# Mutating an antibody Fv against ribosomal protein bL21

The target was large ribosomal subunit protein bL21 from Rhodopirellula baltica.

Target sequence: MYAIFVDGGRQYRVEPGMELDVDYRDIAAGENLKFETVLAVGAEDGLKLGAPTLDGVSVSASVLGMSQDKKIYIQKFRRRKHSKKRTGHRQKNTRIRIEEIAGV

Starting Fv, with heavy (HC) and light (LC) chains each numbered sequentially: VH: QVQLVQSGAEVKKPGSSVKVSCKASGGSFSKHFISWVRQAPGQGLEYLGYIFPIFSFTNYNEKFKGRVTITADKSTSTAYMELSSLRSEDTAVYYCARDIEGHNTGEDPRDVWGQGTMVTVSS VL: DVVMTQSPLSLPVTLGQPASISCRSSQSLLSMAGNNYLNWFQQRPGQSPRRLIYKASNRDSGVPDRFSGSGSGTDFTLKISRVEAEDVGVYYCMQDNFGSITFGQGTKLEIK

Backbone model:
Amino acid sequence: MYAIFVDGGRQYRVEPGMELDVDYRDIAAGENLKFETVLAVGAEDGLKLGAPTLDGVSVSASVLGMSQDKKIYIQKFRRRKHSKKRTGHRQKNTRIRIEEIAGV
Amino acid sequence: QVQLVQSGAEVKKPGSSVKVSCKASGGSFSKHFISWVRQAPGQGLEYLGYIFPIFSFTNYNEKFKGRVTITADKSTSTAYMELSSLRSEDTAVYYCARDIEGHNTGEDPRDVWGQGTMVTVSS
Amino acid sequence: DVVMTQSPLSLPVTLGQPASISCRSSQSLLSMAGNNYLNWFQQRPGQSPRRLIYKASNRDSGVPDRFSGSGSGTDFTLKISRVEAEDVGVYYCMQDNFGSITFGQGTKLEIK
Repeated sequence: MYAIFVDGGRQYRVEPGMELDVDYRDIAAGENLKFETVLAVGAEDGLKLGAPTLDGVSVSASVLGMSQDKKIYIQKFRRRKHSKKRTGHRQKNTRIRIEEIAGV
Repeated sequence: QVQLVQSGAEVKKPGSSVKVSCKASGGSFSKHFISWVRQAPGQGLEYLGYIFPIFSFTNYNEKFKGRVTITADKSTSTAYMELSSLRSEDTAVYYCARDIEGHNTGEDPRDVWGQGTMVTVSS
Repeated sequence: DVVMTQSPLSLPVTLGQPASISCRSSQSLLSMAGNNYLNWFQQRPGQSPRRLIYKASNRDSGVPDRFSGSGSGTDFTLKISRVEAEDVGVYYCMQDNFGSITFGQGTKLEIK
């Protein structure tokens, strides 16, 4: 069984036990998250689609902690002259583990 | 019977882009995962990415992220794969395929493959 | 990425004899739901691939019962109980852990 849910304008295809990064939020490791915007569930008896979402279906997860992507370099331009500046940036994410697809 | 029909062979120069089409006929399209897989001459299979057309949900092989774009047009039942910044090592047969994962549980769970599209990249 | 390693890469077999192909993954393919996300594909000469086995052991419709899949976790086997002439081709294992898809290198089955 898998689900497709939306969080922060992004779609995720997940199954229980899967680990993934979602958009950063200030939440401690060991806390729980619940995603209620579920577009689809792929079950053994068929694909269930929302119109546009599946009512009463949710994806629960546990927070594993904060994670960071590879360093990203940002190019900046100034008005009236070409001045190039590169600054290192690491995108923060929240690492989660999918626990359950409920309401199915 | 569902069939996937791909666009014809292409010859490209390094640095250019190619867009291969994959049209489904004789069956459903939007509720199936459409994958793109390539095979260099004499080599094995290499995954590029997939699309789930009903939501335009995509997944890409990280090796190709930034160079590959997969899209679908539900109204014409056609998927597209565009590969940019072509190199000679991108010379391969490009396949589209439906439901190769085996996770899908809908009607007609068999995988269906296009005939392949030869893309040749040479200077 | 999950690395899939097949052995042997070349497999000459006498008609009517059994054949066995091994596939190993660098990570467990066993889900919390108890499914092994490992598929087997056959590519006959000059043809597109087709799936033979999904979820390690389930034979697809239209696949002869001489084909069977087994294994769990990281170690998987495709068996052909009695090789026929039409079985000539290249066999690939494939994994899908919902984060990526990767194929094994392929095993070329030939009649000797």

All structures and effects on binding described here were computed by a structure prediction model, not measured in a laboratory.

## HC Phe55Leu and HC Thr105Pro

HC Phe55, in CDR-H2, lay against target Leu39, Ala40 and Leu49, while HC Thr105, in CDR-H3, hydrogen-bonded to the backbone of target Ala43. Versus the starting design, the variant was predicted to bind far better, and it became the incumbent.

HC Leu55 contacted target Ile4 and Leu39, and its backbone hydrogen-bonded to target Gln11. HC Pro105 only grazed target Ala43 and Gly46. Leucine may have fitted the hydrophobic strands better, or proline may have stiffened its loop; neither mutation was tested alone.

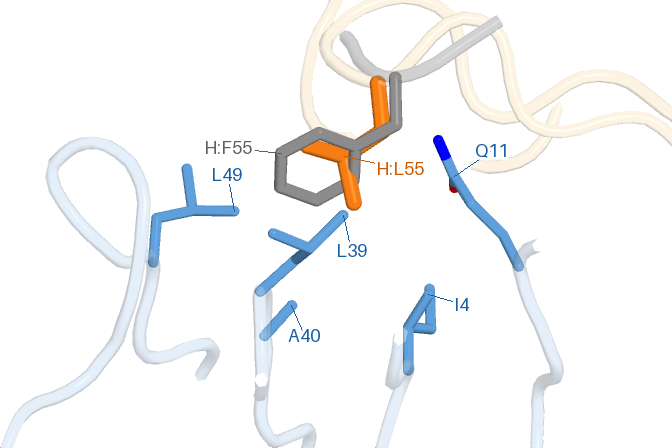
HC Phe55Leu, with the old side chain gray, the new one orange, and target Ile4, Gln11, Leu39, Ala40 and Leu49 blue. The close-ups each come from a single predicted structure, whose polar contacts are dashed; a bond that most other predictions lack is treated as absent in the text.

## HC Ile54Arg

HC Ile54 rested on target Leu49. With arginine there, predicted binding went down sharply, and the incumbent was kept. The model could not place the variant reliably, plausibly because a charged side chain made a poor partner for a hydrophobic one.

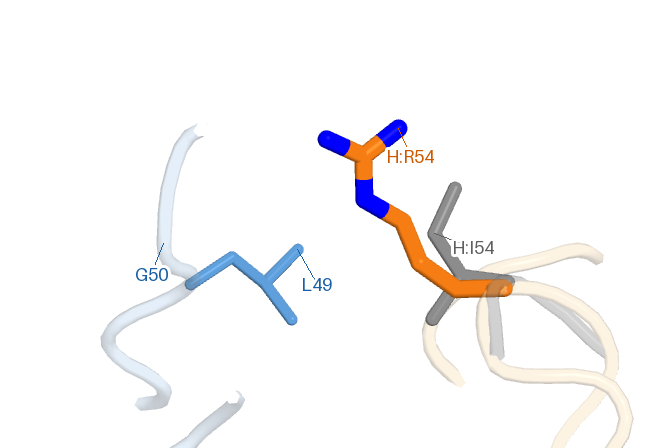
HC Ile54Arg, laid onto the incumbent's pose near target Leu49 and Gly50.

## HC Tyr50Asp and HC Phe57Asp

HC Tyr50 hydrogen-bonded to target Arg13, and HC Phe57 covered target Gln11, Tyr12 and Arg13. Swapping in two aspartates left a much weaker predicted binder, which was discarded. No dependable binding geometry emerged. Any attraction to the arginine apparently failed to repay the loss of two large rings and the cost of burying charge.

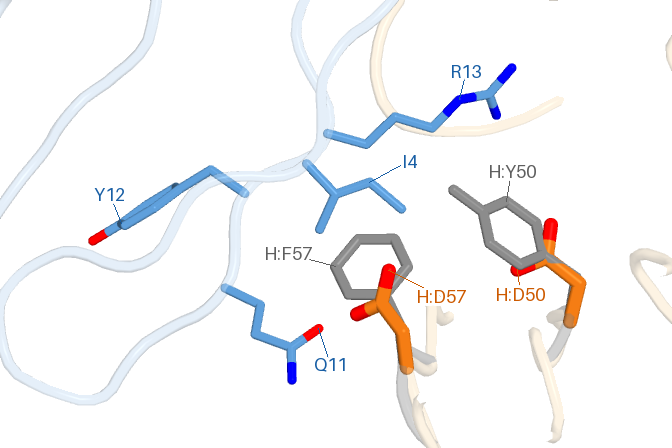
HC Tyr50Asp and HC Phe57Asp, superposed on the incumbent's pose with target Ile4, Gln11, Tyr12 and Arg13.

## HC Tyr50Asp and LC Met32Asn

HC Tyr50 engaged target Arg13, while LC Met32, in CDR-L1, lay over target Pro16 and Gly17. Versus the incumbent, this variant was predicted to bind far worse and was dropped. Its placement was uncertain. The aspartate shared with the previous variant was a natural suspect, although asparagine could also have cost nonpolar contact.

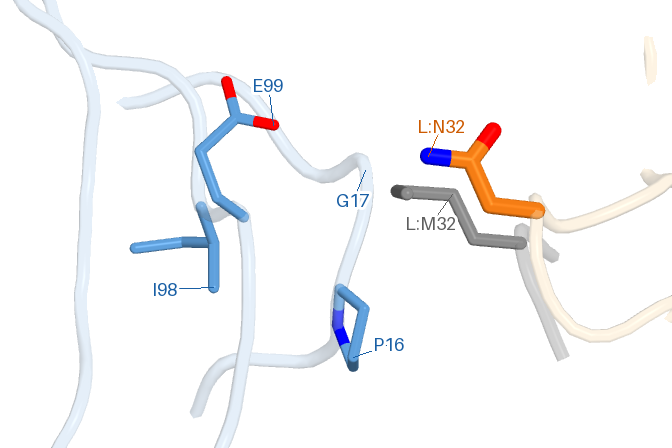
LC Met32Asn, laid onto the incumbent's pose near target Pro16, Gly17, Ile98 and Glu99.

## LC Ser31Lys

LC Ser31 made only glancing contact with target Glu15. With lysine, predicted binding stayed about where it was, and the mutation was not carried forward. The longer side chain lay against the glutamate without forming a salt bridge, suggesting that merely bringing opposite charges near each other offered little.

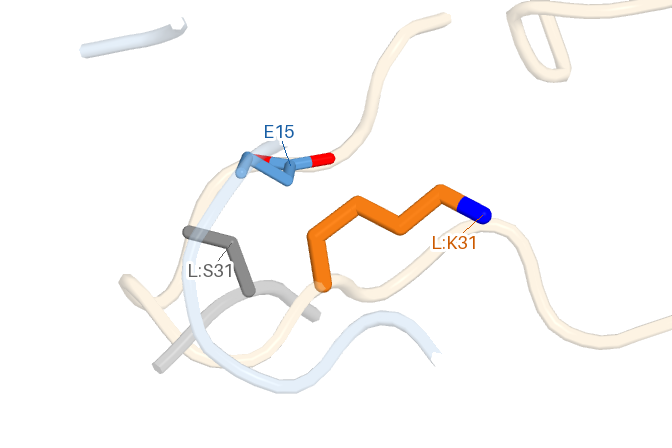
LC Ser31Lys beside target Glu15.

## HC Phe57Trp

HC Phe57 sat along the target strand at Gln11, Tyr12 and Arg13. Swapping in tryptophan left the Fv a far weaker binder in the model, so the incumbent stood.

The indole touched target Ile4, Tyr12 and Arg13. HC Leu55 lost its backbone hydrogen bond to target Gln11, HC Lys31 left target Leu49, and LC contacts were rearranged. The larger ring probably displaced its neighbors.

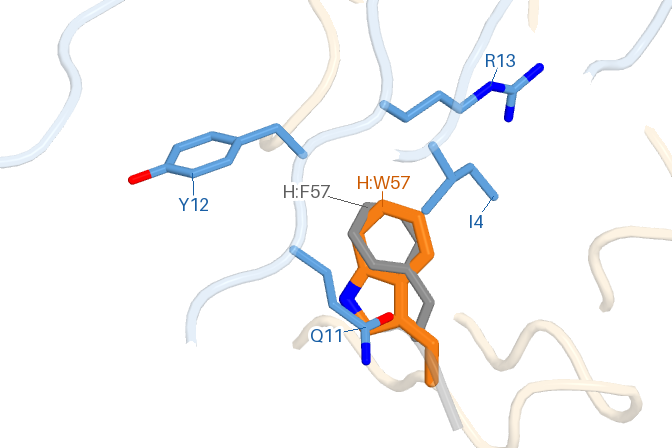
HC Phe57Trp with target Ile4, Gln11, Tyr12 and Arg13.

## HC Leu55Tyr and LC Leu29Val

HC Leu55 contacted target Ile4, Leu39 and Gln11, whereas LC Leu29 had no consistent target partner. Versus the incumbent, the variant was predicted to bind far worse and was rejected. It had no reliable pose. Tyrosine, lying in the interface, seemed the likelier cause, but this pairing could not establish that.

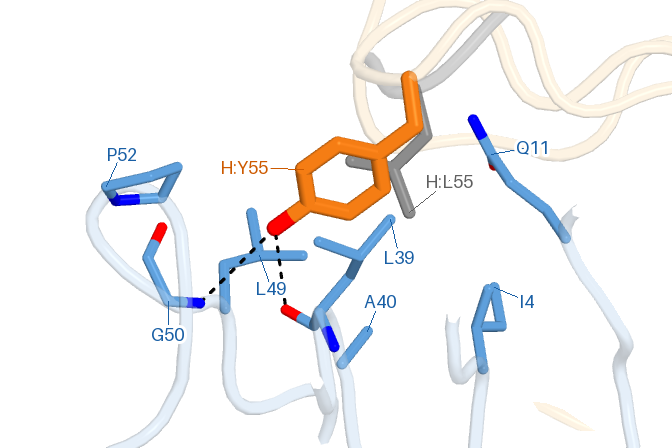
HC Leu55Tyr among target residues including Ile4, Gln11, Leu39 and Leu49.

## LC Gly99Lys

LC Gly99, in CDR-L3, just brushed target Met18. With lysine, predicted binding went up greatly, making this variant the incumbent.

The lysine itself held no steady contact. Elsewhere, HC Glu101 gained a salt bridge to target Arg13, and HC His103 gained a hydrogen bond to target Glu15 as LC Tyr37 let go of it. The benefit therefore appeared indirect, perhaps arising from a shift in the CDR3 loops.

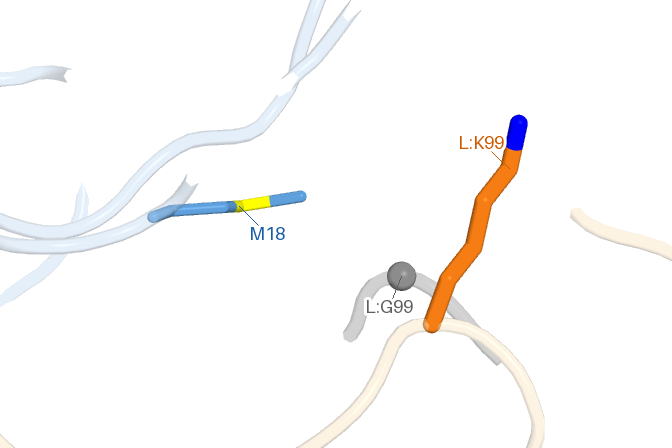
LC Gly99Lys near target Met18.

## HC Phe52Val and LC Asn35Phe

HC Phe52 pressed against target Ile4 and Leu47, while LC Asn35 scarcely reached target Glu44. Swapping in valine and phenylalanine gave a much weaker predicted binder, and neither was kept. The complex could not be modeled with confidence. Valine may have left a hydrophobic gap, or the new LC ring may have crowded its surroundings.

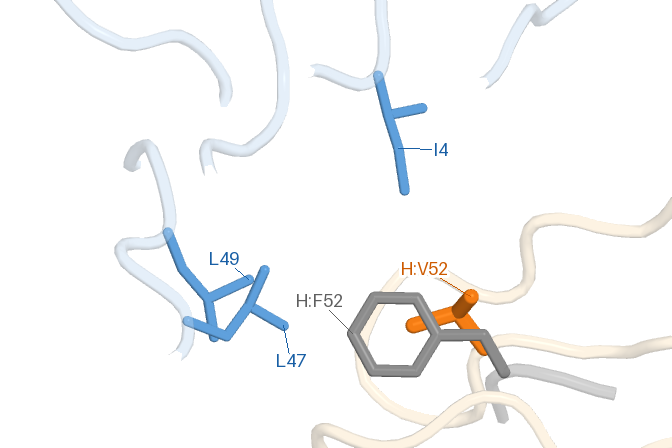
HC Phe52Val with target Ile4, Leu47 and Leu49.

## HC His103Gly

HC His103 leaned on target Tyr2 and hydrogen-bonded to target Glu15. Versus the incumbent, the glycine variant was predicted to bind far worse, so histidine stayed. Glycine made no lasting target contact. Removing the side chain probably sacrificed packing and also loosened CDR-H3.

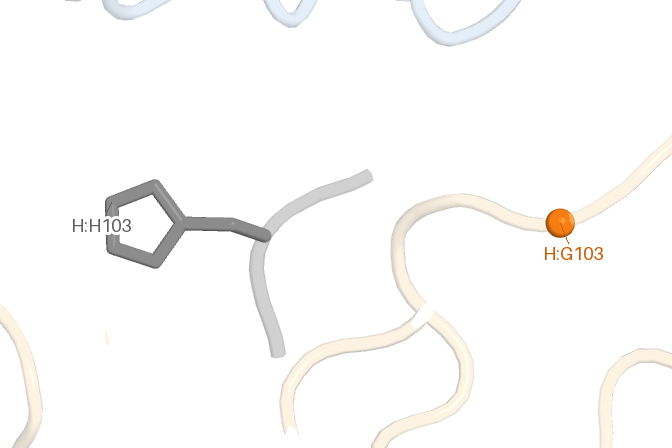
HC His103Gly, with the old binder laid onto the new pose and no target residue close enough to draw.

## HC Leu55Tyr

HC Leu55 still nestled against target Ile4 and Leu39, its backbone bonded to target Gln11. With tyrosine as the only mutation, predicted binding fell steeply, and the incumbent remained. No trustworthy pose emerged. This mutation alone could thus account for the earlier loss alongside LC Leu29Val. A bulky ring with a polar hydroxyl presumably fitted this hydrophobic site poorly.

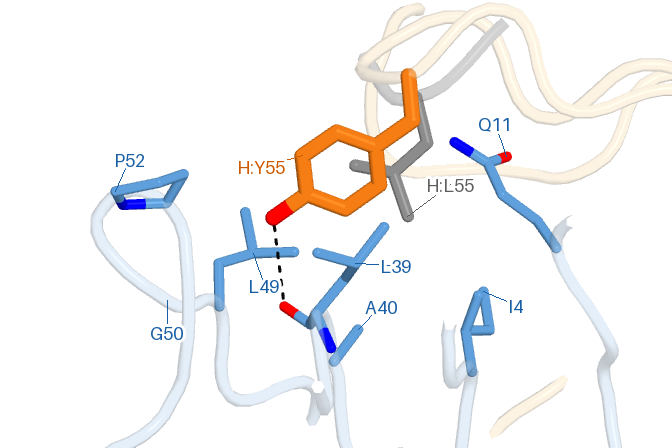
HC Leu55Tyr with target Ile4, Gln11, Leu39, Ala40, Leu49, Gly50 and Pro52.

## HC Phe33Ile and HC Tyr50Leu

HC Phe33, in CDR-H1, touched target Tyr2, and HC Tyr50 retained its hydrogen bond to target Arg13. Swapping in the two aliphatic residues left a far weaker predicted binder, which was set aside. With no reliable pose, contacts could not show whether one missing ring or both mattered.

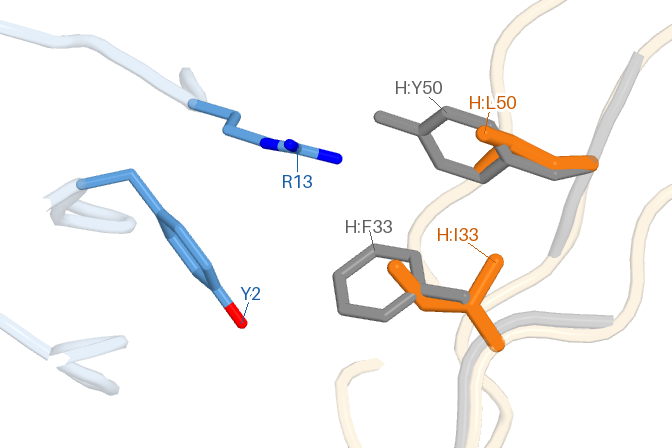
HC Phe33Ile and HC Tyr50Leu, superposed on the incumbent's pose with target Tyr2 and Arg13.

## HC Phe52Trp and LC Lys55Glu

HC Phe52 contacted target Ile4 and Leu47, and LC Lys55, in CDR-L2, formed a salt bridge with target Glu44. Versus the incumbent, the variant was predicted to bind far worse and was not retained. Its position on the target was unresolved. Crowding by tryptophan and repulsion between glutamates were both plausible causes.

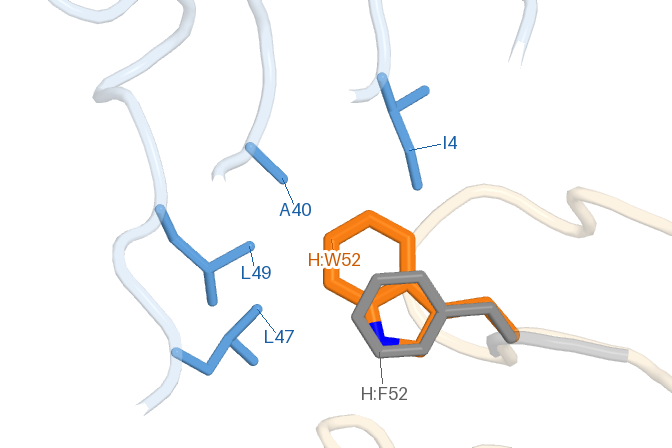
HC Phe52Trp, laid onto the incumbent's pose with target Ile4, Ala40, Leu47 and Leu49.

## HC Tyr50Leu and LC Met32Leu

HC Tyr50 hydrogen-bonded to target Arg13, and LC Met32 covered target Pro16 and Gly17. With leucine at both positions, predicted binding went up, and the variant became the incumbent.

HC Leu50 only skimmed the arginine, while LC Leu32 kept methionine's partners. HC Pro105 settled against target Gly42, Gly46 and Leu47. Meanwhile HC Phe33 left target Tyr2, HC His103 lost its hydrogen bond, and LC Lys55 lost its salt bridge. Improved packing may have outweighed these losses, though neither mutation could be credited alone. The tyrosine's hydrogen bond was evidently dispensable here, which pointed to HC Phe33Ile, alone or in combination, as the earlier problem.

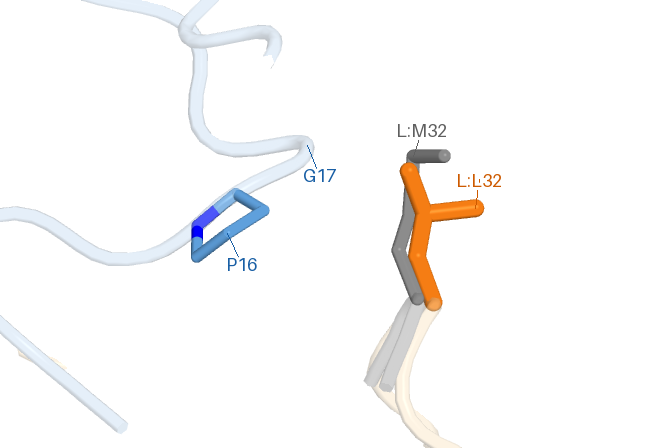
LC Met32Leu beside target Pro16 and Gly17.

## HC Lys31Gly and LC Ser31Pro

HC Lys31 lay against target Leu49, and LC Ser31 lightly touched target Glu15. Swapping in glycine and proline left a much weaker predicted binder, and the incumbent was retained.

HC Gly31 merely grazed target Leu47, and LC Pro31 had no steady contact. Despite some new packing on target Tyr2 and Val14, HC Glu101 lost its salt bridge and HC Pro105 left target Gly42 and Gly46. Either mutation could have altered a loop backbone and shifted the interface.

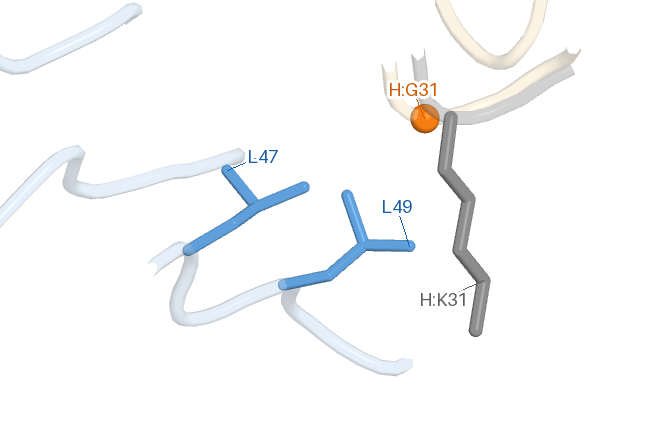
HC Lys31Gly with target Leu47 and Leu49.

## The final design and the target's preferences

The best design carried HC Tyr50Leu, HC Phe55Leu, HC Thr105Pro, LC Met32Leu and LC Gly99Lys. It was predicted to bind far better than the start, through a confidently modeled interface.

Final sequence: VH: QVQLVQSGAEVKKPGSSVKVSCKASGGSFSKHFISWVRQAPGQGLEYLGLIFPILSFTNYNEKFKGRVTITADKSTSTAYMELSSLRSEDTAVYYCARDIEGHNPGEDPRDVWGQGTMVTVSS VL: DVVMTQSPLSLPVTLGQPASISCRSSQSLLSLAGNNYLNWFQQRPGQSPRRLIYKASNRDSGVPDRFSGSGSGTDFTLKISRVEAEDVGVYYCMQDNFKSITFGQGTKLEIK

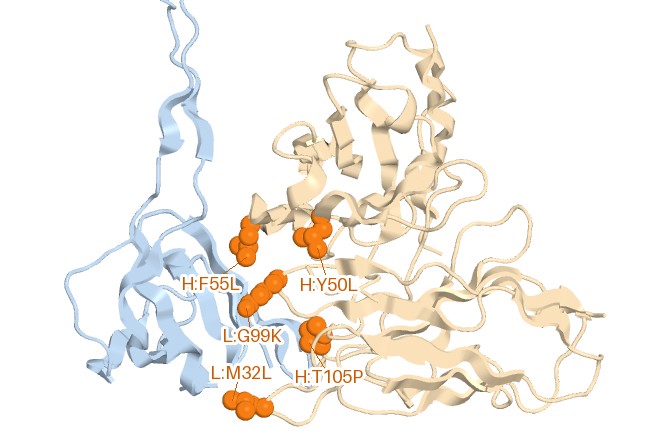
The final complex, with the target pale blue, the binder pale orange, and side chains differing from the start as orange spheres.

The predictions favored closely sized hydrophobic side chains over target Ile4, Leu39, Leu47 and Leu49. HC Phe52, HC Ile54 and HC Leu55 supplied them, helped by packing from HC Lys31. Target Arg13 was best served by the rings of HC Phe33, HC Phe57 and LC Phe98, together with a salt bridge from HC Glu101.

At the target's loops, the favored design placed nonpolar LC Leu32 by target Pro16 and HC Pro105 by target Gly42 and Gly46, with hydrogen bonds from LC Tyr37 to target Glu15 and from the HC Gly106 backbone to target Ala43 and Glu44. HC His103 and LC Lys99 were both strongly preferred to glycine. In the final model, that lysine reached target Met18 and the backbone of target Glu19, despite the like charge of target Arg95 nearby.

The predictions disfavored arginine at HC 54, tyrosine at HC 55 and tryptophan at HC 57, as well as both variants carrying aspartate at HC 50. Overall, they favored keeping the contact face of CDR-H2 nonpolar and free of extra bulk.